The target was the phosphohistidine phosphatase SixA from Flavobacteriales: MKELILFRHGKSRWDEQVEDHHRSINDRGIERTTAVAQYLQIHQDLNDYTLYSSTAKRAKQTAEISASIWSKKEIIYDEKLYTFSTSELVKWIKTIPTQNKIILFGHNPCFTHFINTFTDDYLDNLWTSGVAIMQFEQVEWSKLRKGKLKHLVNPKEILI

The starting binder was a 121-residue nanobody: QVQLVESGGGLVQAGGSLRLSCAASGYTSSIILMGWFRQAPGKEREGVAAMLLRSDKPLYADSVKGRFTISRDKGKNTVYLQMDSLKPEDTATYYCAATDARLLGPGGLQWGQGTQVTVSS

The two are predicted to dock like this:
Amino acid sequence: MKELILFRHGKSRWDEQVEDHHRSINDRGIERTTAVAQYLQIHQDLNDYTLYSSTAKRAKQTAEISASIWSKKEIIYDEKLYTFSTSELVKWIKTIPTQNKIILFGHNPCFTHFINTFTDDYLDNLWTSGVAIMQFEQVEWSKLRKGKLKHLVNPKEILI
Amino acid sequence: QVQLVESGGGLVQAGGSLRLSCAASGYTSSIILMGWFRQAPGKEREGVAAMLLRSDKPLYADSVKGRFTISRDKGKNTVYLQMDSLKPEDTATYYCAATDARLLGPGGLQWGQGTQVTVSS
């Protein structure tokens, strides 16, 4: 049984004079990411999850907040996760060798499209700082097929 | 650096109440989250309640919701955990923890030393 958590980066700043790869999250992104990460810490067993992140600064920041709250010892960064393409994301997931439980910090639209392609659910949009928890029955990531969407975490619902 | 000091633990009968406090001192201006974890012997450490310091929004584990209340002293980096209707399964060492925006990443969570709560049946 494979488990995949998609964690979309926090809301970006647009007032920086930087290339997209270097764009930071804003204060609201920090607060919403903190709330969602703490929600997961309380409501989800995260002990066996391996953390992977896009190298984009906004994804790194989101992963660092989360790793701090979850007391994780490691984040594995991969430049190939800096992608907006669903097909590139699927290729990357299929290369995961042995880990059964994975958290990815990354980007739309590929996160939203992945959920819609690989589950029976439909989303218009996975929110910034939003989380999708999915389960897959295949034994190996290289044989990824449709799975089930177990839970969606909307940062706005946490902050009400 | 941030220092966390817990107090208020002790021995209490089932159905009773305790109030824990955690004071943060040092460089506290960058703390974004303060909260409580607990660890019973032979079990993994688990989150109990947390306070988002910018918005004053609480978060609770399902096992304590309705019985425990997290609050904070306005203008200070002190959080309180009011524990009512205590049960023997609440027996654990309770740890205060803080997330400091300056120290994010693996190993970045700041911990207190813990205070023992024992609930006798």

The site lay mainly on helices spanning target Asp27 to His43 and Glu64 to Ile69, flanked by the loop around target Lys73 and by target Ile158 and Leu159. All three binder CDR loops reached it. Numbering is sequential along each chain, not by an antibody scheme. All structures and outcomes were computed predictions, and no binding was measured.

## Round 1: Lys57Val + Gly107Gln

Binder Lys57 (CDR2) rested against target Leu159, while binder Gly107 (CDR3) grazed target Lys72. The predicted binding call for the pair was a large loss. No reliable complex emerged, and neither change could be blamed alone. The starting design remained the current lead.

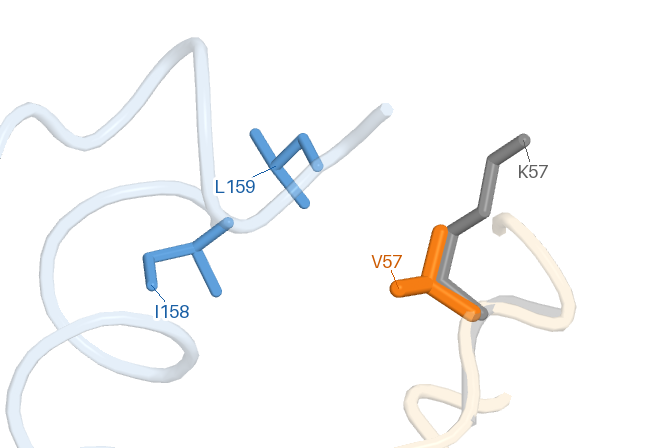
Lys57Val overlaid on the earlier pose near target Ile158 and Leu159, with the old side chain gray, the new one orange and target residues blue. Here and below, any dashes link polar atoms that lie close in one sampled model; only those that persist from model to model count as bonds in the text.

## Round 2: Ala50Gly

Binder Ala50 (CDR2) sat against target Gln38. Ala50Gly seemed to help predicted binding and was carried forward. Glycine only brushed target Gln38 and Ile42, so removing the methyl group may have eased a tight fit.

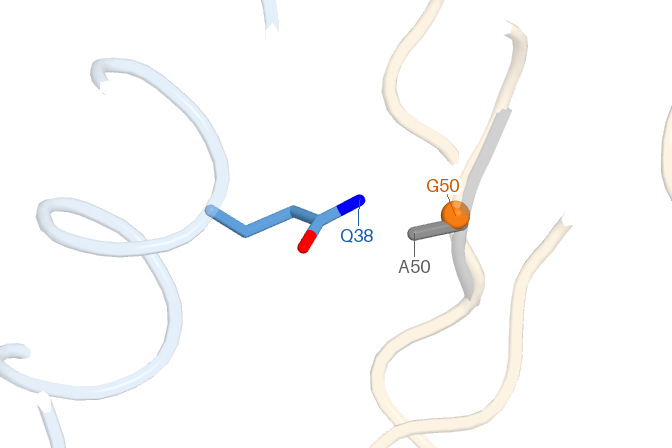
Ala50Gly beside target Gln38.

## Round 3: Ile32Tyr

Binder Ile32 (CDR1) leaned on target Thr34. The bottom line on Ile32Tyr was much poorer predicted binding. The binder could not be placed with confidence, perhaps because the aromatic ring did not fit against the helix.

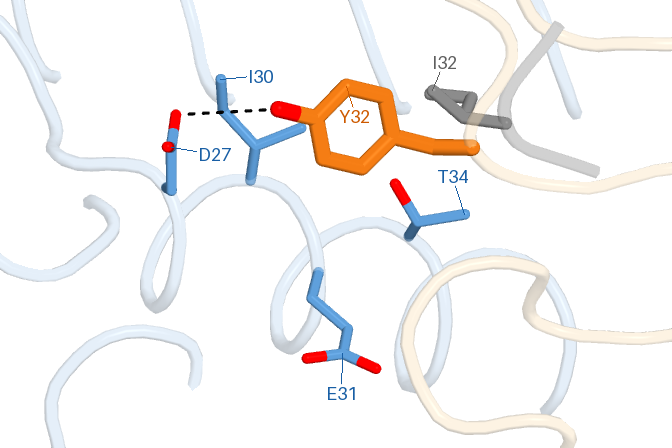
Ile32Tyr near target Asp27, Ile30, Glu31 and Thr34.

## Round 4: Ile32Thr

The same isoleucine, touching target Thr34, became a smaller, polar threonine. With Ile32Thr, the modelled complex seemed far more loosely bound. It had no dependable geometry, suggesting that a branched side chain alone could not replace isoleucine's nonpolar surface.

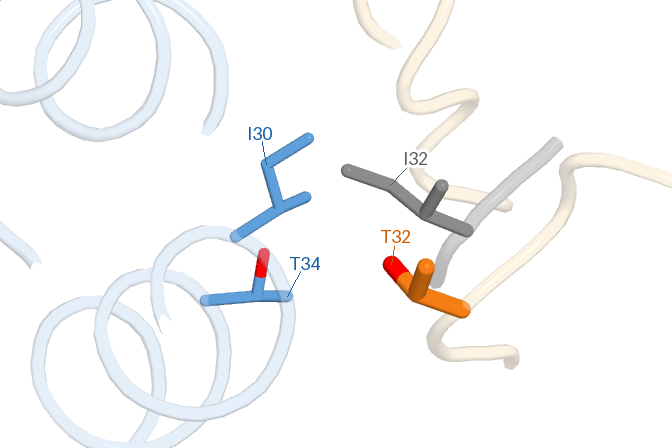
Ile32Thr beside target Ile30 and Thr34.

## Round 5: Leu33Gln

Binder Leu33 (CDR1) bridged two helices through target Thr34, Gln38 and Ile69. Relative to the current lead, Leu33Gln was predicted to bind far worse. No clear arrangement was found; a polar amide probably suited this partly nonpolar recess poorly.

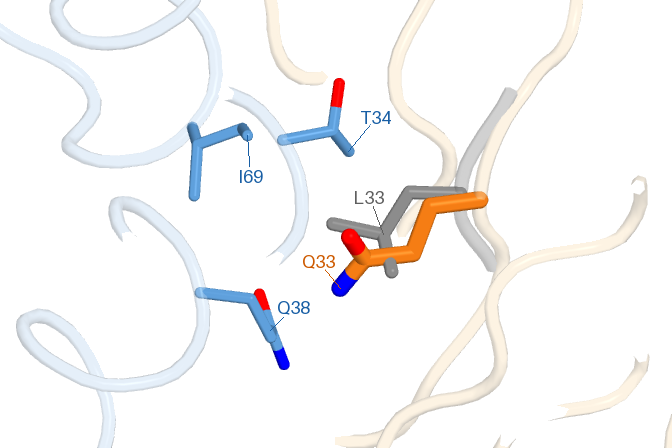
Leu33Gln overlaid on the earlier pose near target Thr34, Gln38 and Ile69.

## Round 6: Leu33Gly

This change removed the side chain touching target Thr34, Gln38 and Ile69. The computed call for Leu33Gly was a large loss of binding. Placement was again uncertain, consistent with a need for hydrophobic bulk between the helices.

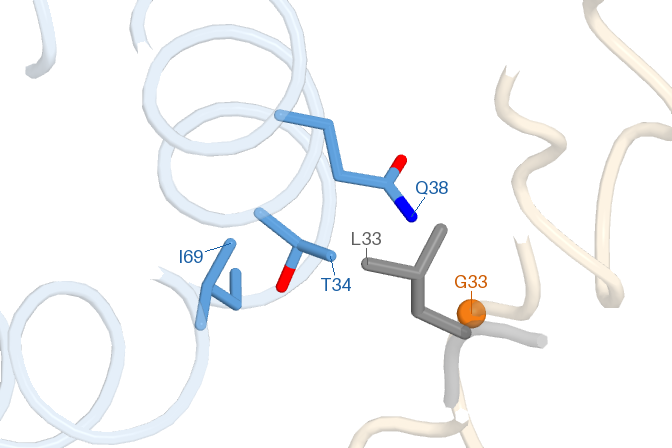
Leu33Gly facing target Thr34, Gln38 and Ile69.

## Round 7: Leu52Asn

Binder Leu52 (CDR2) covered target Thr34 and Ala35. Leu52Asn seemed to hurt predicted binding. Asparagine only skimmed target Thr34 and Gln38. Binder Ile32 left target Thr34, binder Arg54 lost its salt bridge to target Asp27, and binder Ser55 lost its hydrogen bond to target Glu31, although binder Leu59 gained contact with target Tyr39. The leucine at 52 likely kept its neighbors seated.

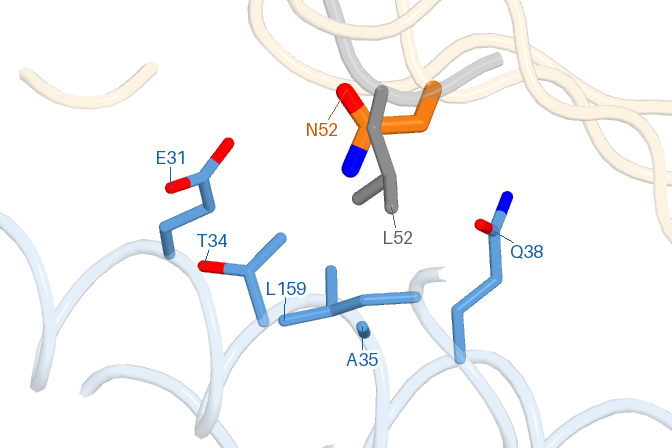
Leu52Asn near target Glu31, Thr34, Ala35 and Gln38.

## Round 8: Ser55Ala + Gly108Arg

Binder Ser55 (CDR2) hydrogen-bonded to target Glu31, and binder Gly108 (CDR3) lightly touched target Ser68. The net result was much poorer predicted binding. No credible complex was obtained. The missing hydroxyl, the bulky arginine or both could have been responsible.

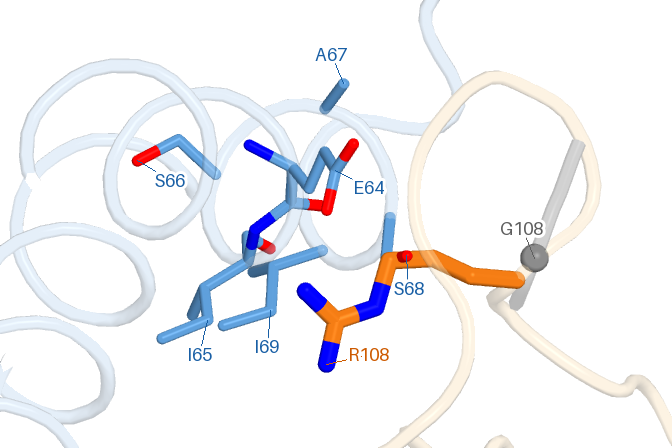
Gly108Arg overlaid on the earlier pose along target Glu64 to Ile69.

## Round 9: Leu109Gln

Binder Leu109 (CDR3) made only glancing contact with target Ser68, Ile69 and Ser71. With Leu109Gln, the modelled complex seemed far more tightly bound. Glutamine settled against target Ser68, plausibly because an amide suited this serine-lined edge better than a loosely held leucine. The change joined Ala50Gly in the current lead.

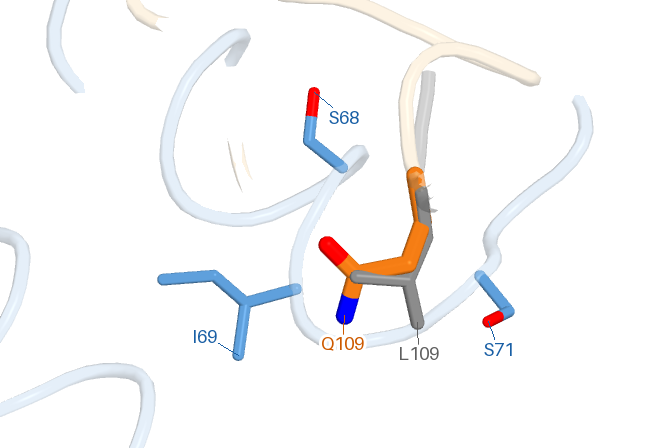
Leu109Gln beside target Ser68, Ile69 and Ser71.

## Round 10: Ile32Val

Binder Ile32, still against target Thr34, was shortened by one carbon. Compared with the current lead, Ile32Val was expected to bind far worse. No trustworthy pose remained. The position seemed to need isoleucine's exact shape, though its modest contact did not explain such sensitivity.

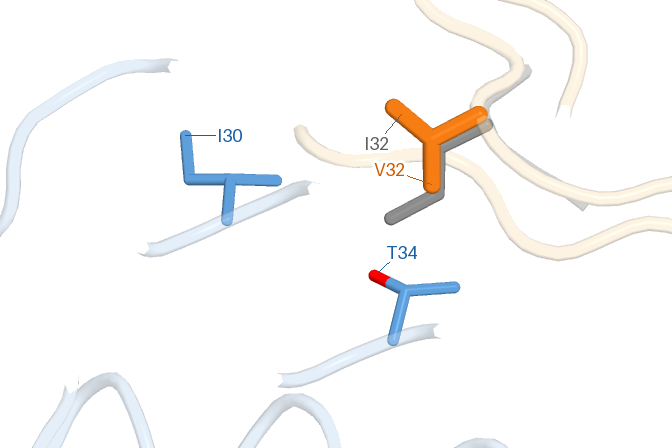
Ile32Val beside target Ile30 and Thr34.

## Round 11: Leu104Gly

Binder Leu104 (CDR3) lay across target Glu64 and Ile65. The predicted call for Leu104Gly was a large loss of binding. The binder found no settled position; glycine probably both removed a hydrophobic anchor and loosened the loop.

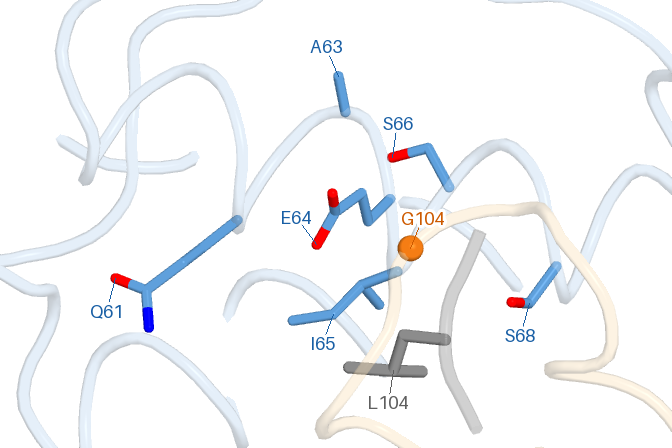
Leu104Gly overlaid on the earlier pose near target Gln61, Glu64, Ile65 and Ser68.

## Round 12: Gly50Tyr

Binder Gly50 scarcely reached target Gln38. Gly50Tyr appeared to hurt predicted binding severely. Tyrosine hydrogen-bonded to target Gln38 and pressed against it and target Ile42, and binder Ile32 reached target Ile30, but binder Gln109 left target Ser68. The ring may have shifted the binder, adding local contacts at the expense of overall fit.

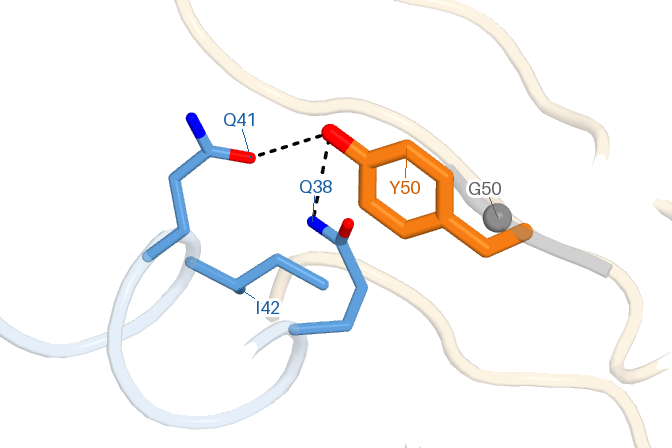
Gly50Tyr near target Gln38, Gln41 and Ile42.

## Round 13: Leu59Asp

Binder Leu59 (CDR2) touched target Gln38 and Ile158. On balance, Leu59Asp left predicted binding about the same and was not kept. Aspartate instead met target Ile42 and His43, hydrogen-bonding to the histidine, while binder Lys57 lost target Leu159. These effects may have cancelled.

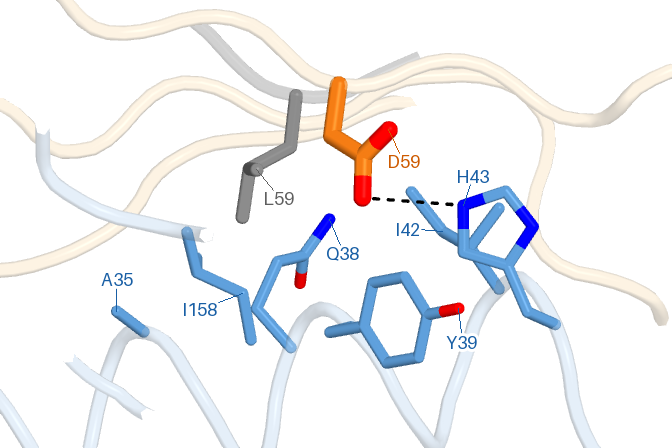
Leu59Asp near target Gln38, Ile42, His43 and Ile158.

## Round 14: Gly50Leu

Leucine replaced binder Gly50, which had grazed target Gln38. With Gly50Leu, the modelled complex seemed much more loosely bound. No reliable placement resulted, which, as with tyrosine, suggested too little room.

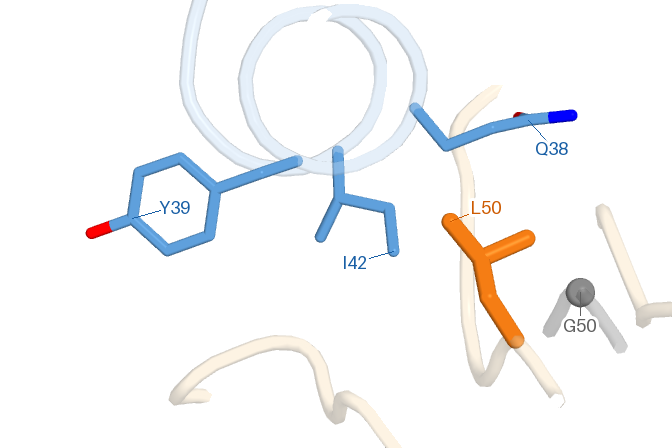
Gly50Leu facing target Gln38, Tyr39 and Ile42.

## Round 15: Gly105Ser

The backbone of binder Gly105 (CDR3) hydrogen-bonded to target Ser68 and to the backbone of target Glu64. Against the current lead, Gly105Ser was predicted to bind far worse. Both bonds disappeared and binder Pro106 lost target Glu74, although binder Arg54 gained packing against target Asp27. Even a small side chain apparently blocked the loop's close approach.

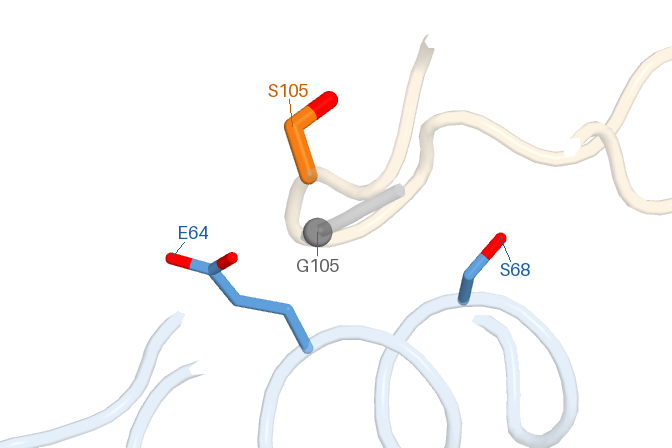
Gly105Ser beside target Glu64 and Ser68.

## Round 16: Gly50Arg + Gly105Asn

Binder Gly50 lay just within reach of target Gln38, and binder Gly105 hydrogen-bonded to target Glu64 and Ser68. The computed binding call for the pair was a large loss. The complex was poorly defined. Either change could have caused crowding, given the earlier rounds at both positions.

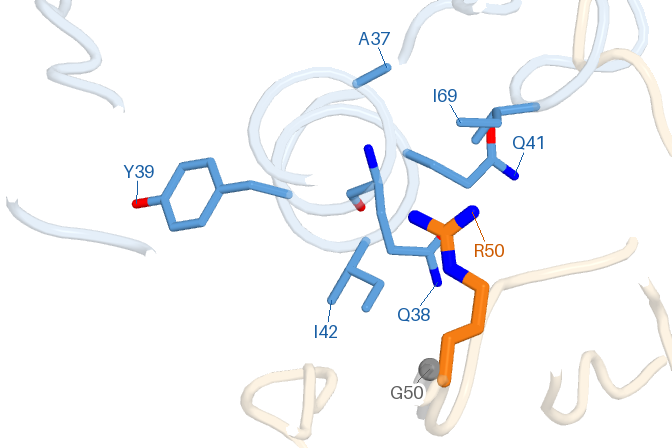
Gly50Arg overlaid on the earlier pose near target Gln38, Gln41, Ile42 and Ile69.

## Round 17: Gly50Ala + Pro58Glu

Binder Gly50 faintly touched target Gln38, while binder Pro58 (CDR2) had no consistent target contact. The pair seemed to help predicted binding and was carried forward. Alanine again sat against target Gln38, binder Leu52 gained target Glu31, and the new glutamate found no steady partner. Since glycine had been preferred in round 2, binder Glu58 may have helped indirectly, or alanine may have suited the altered background. Neither change was isolated here.

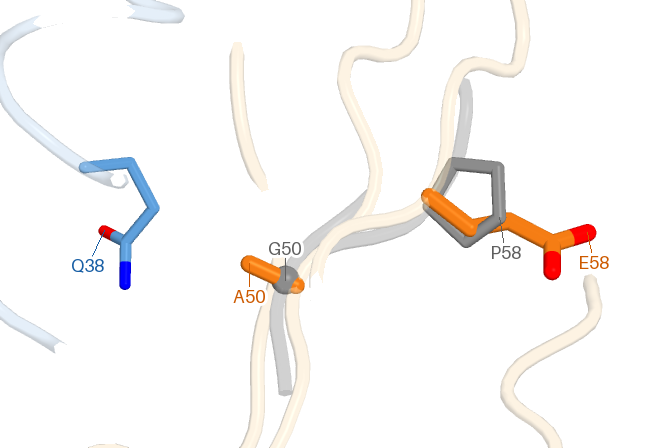
Gly50Ala + Pro58Glu, shown with target Gln38.

## Round 18: Thr99Ile

Binder Thr99 (CDR3) rested on target Ile69. The bottom line on Thr99Ile was essentially unaffected predicted binding, and it was not kept. Isoleucine touched target Ser68 as well as Ile69, and binder Gln109 gained a hydrogen bond to target Ser71. Why these additions brought no benefit was unclear.

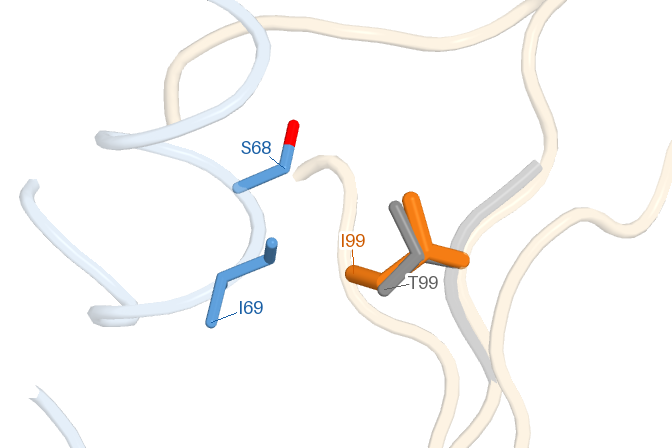
Thr99Ile beside target Ser68 and Ile69.

## The resulting design

The best design came from round 17 and was predicted to bind far better than the start. With position 50 back at alanine, it differed only by Pro58Glu + Leu109Gln: QVQLVESGGGLVQAGGSLRLSCAASGYTSSIILMGWFRQAPGKEREGVAAMLLRSDKELYADSVKGRFTISRDKGKNTVYLQMDSLKPEDTATYYCAATDARLLGPGGQQWGQGTQVTVSS

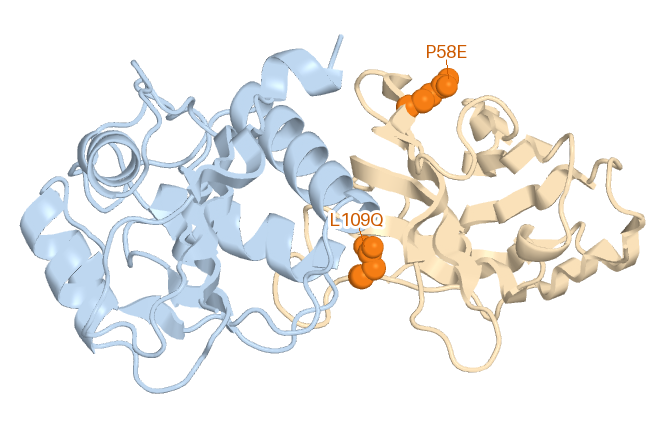
The whole final complex, with the target pale blue, the binder pale orange and side chains that differ from the start as orange spheres.

## What the predictions favored

The predictions favored hydrophobic anchors on the helices: binder Leu33 among target Thr34, Gln38 and Ile69, binder Leu52 over target Thr34 and Ala35, and binder Leu104 on target Glu64 and Ile65. Binder Ile32 tolerated none of the replacements tried, although it was not among the final design's clear contacts. Glycine at binder position 105 allowed backbone hydrogen bonds to target Glu64 and Ser68, next to binder Pro106 on the target loop.

Polar groups suited the edges. Binder Gln109 against target Ser68 gave the largest predicted gain, and binder Arg54 and Ser55 paired with target Asp27 and Glu31, though neither was changed alone. Binder positions 59 and 99 accepted aspartate and isoleucine, respectively, without benefit.

On the binder, the predictions disfavored shrinking the leucine anchors or making them polar, adding a side chain at 105, and placing bulky residues at 50, where glycine or alanine fitted best even though tyrosine made more contacts.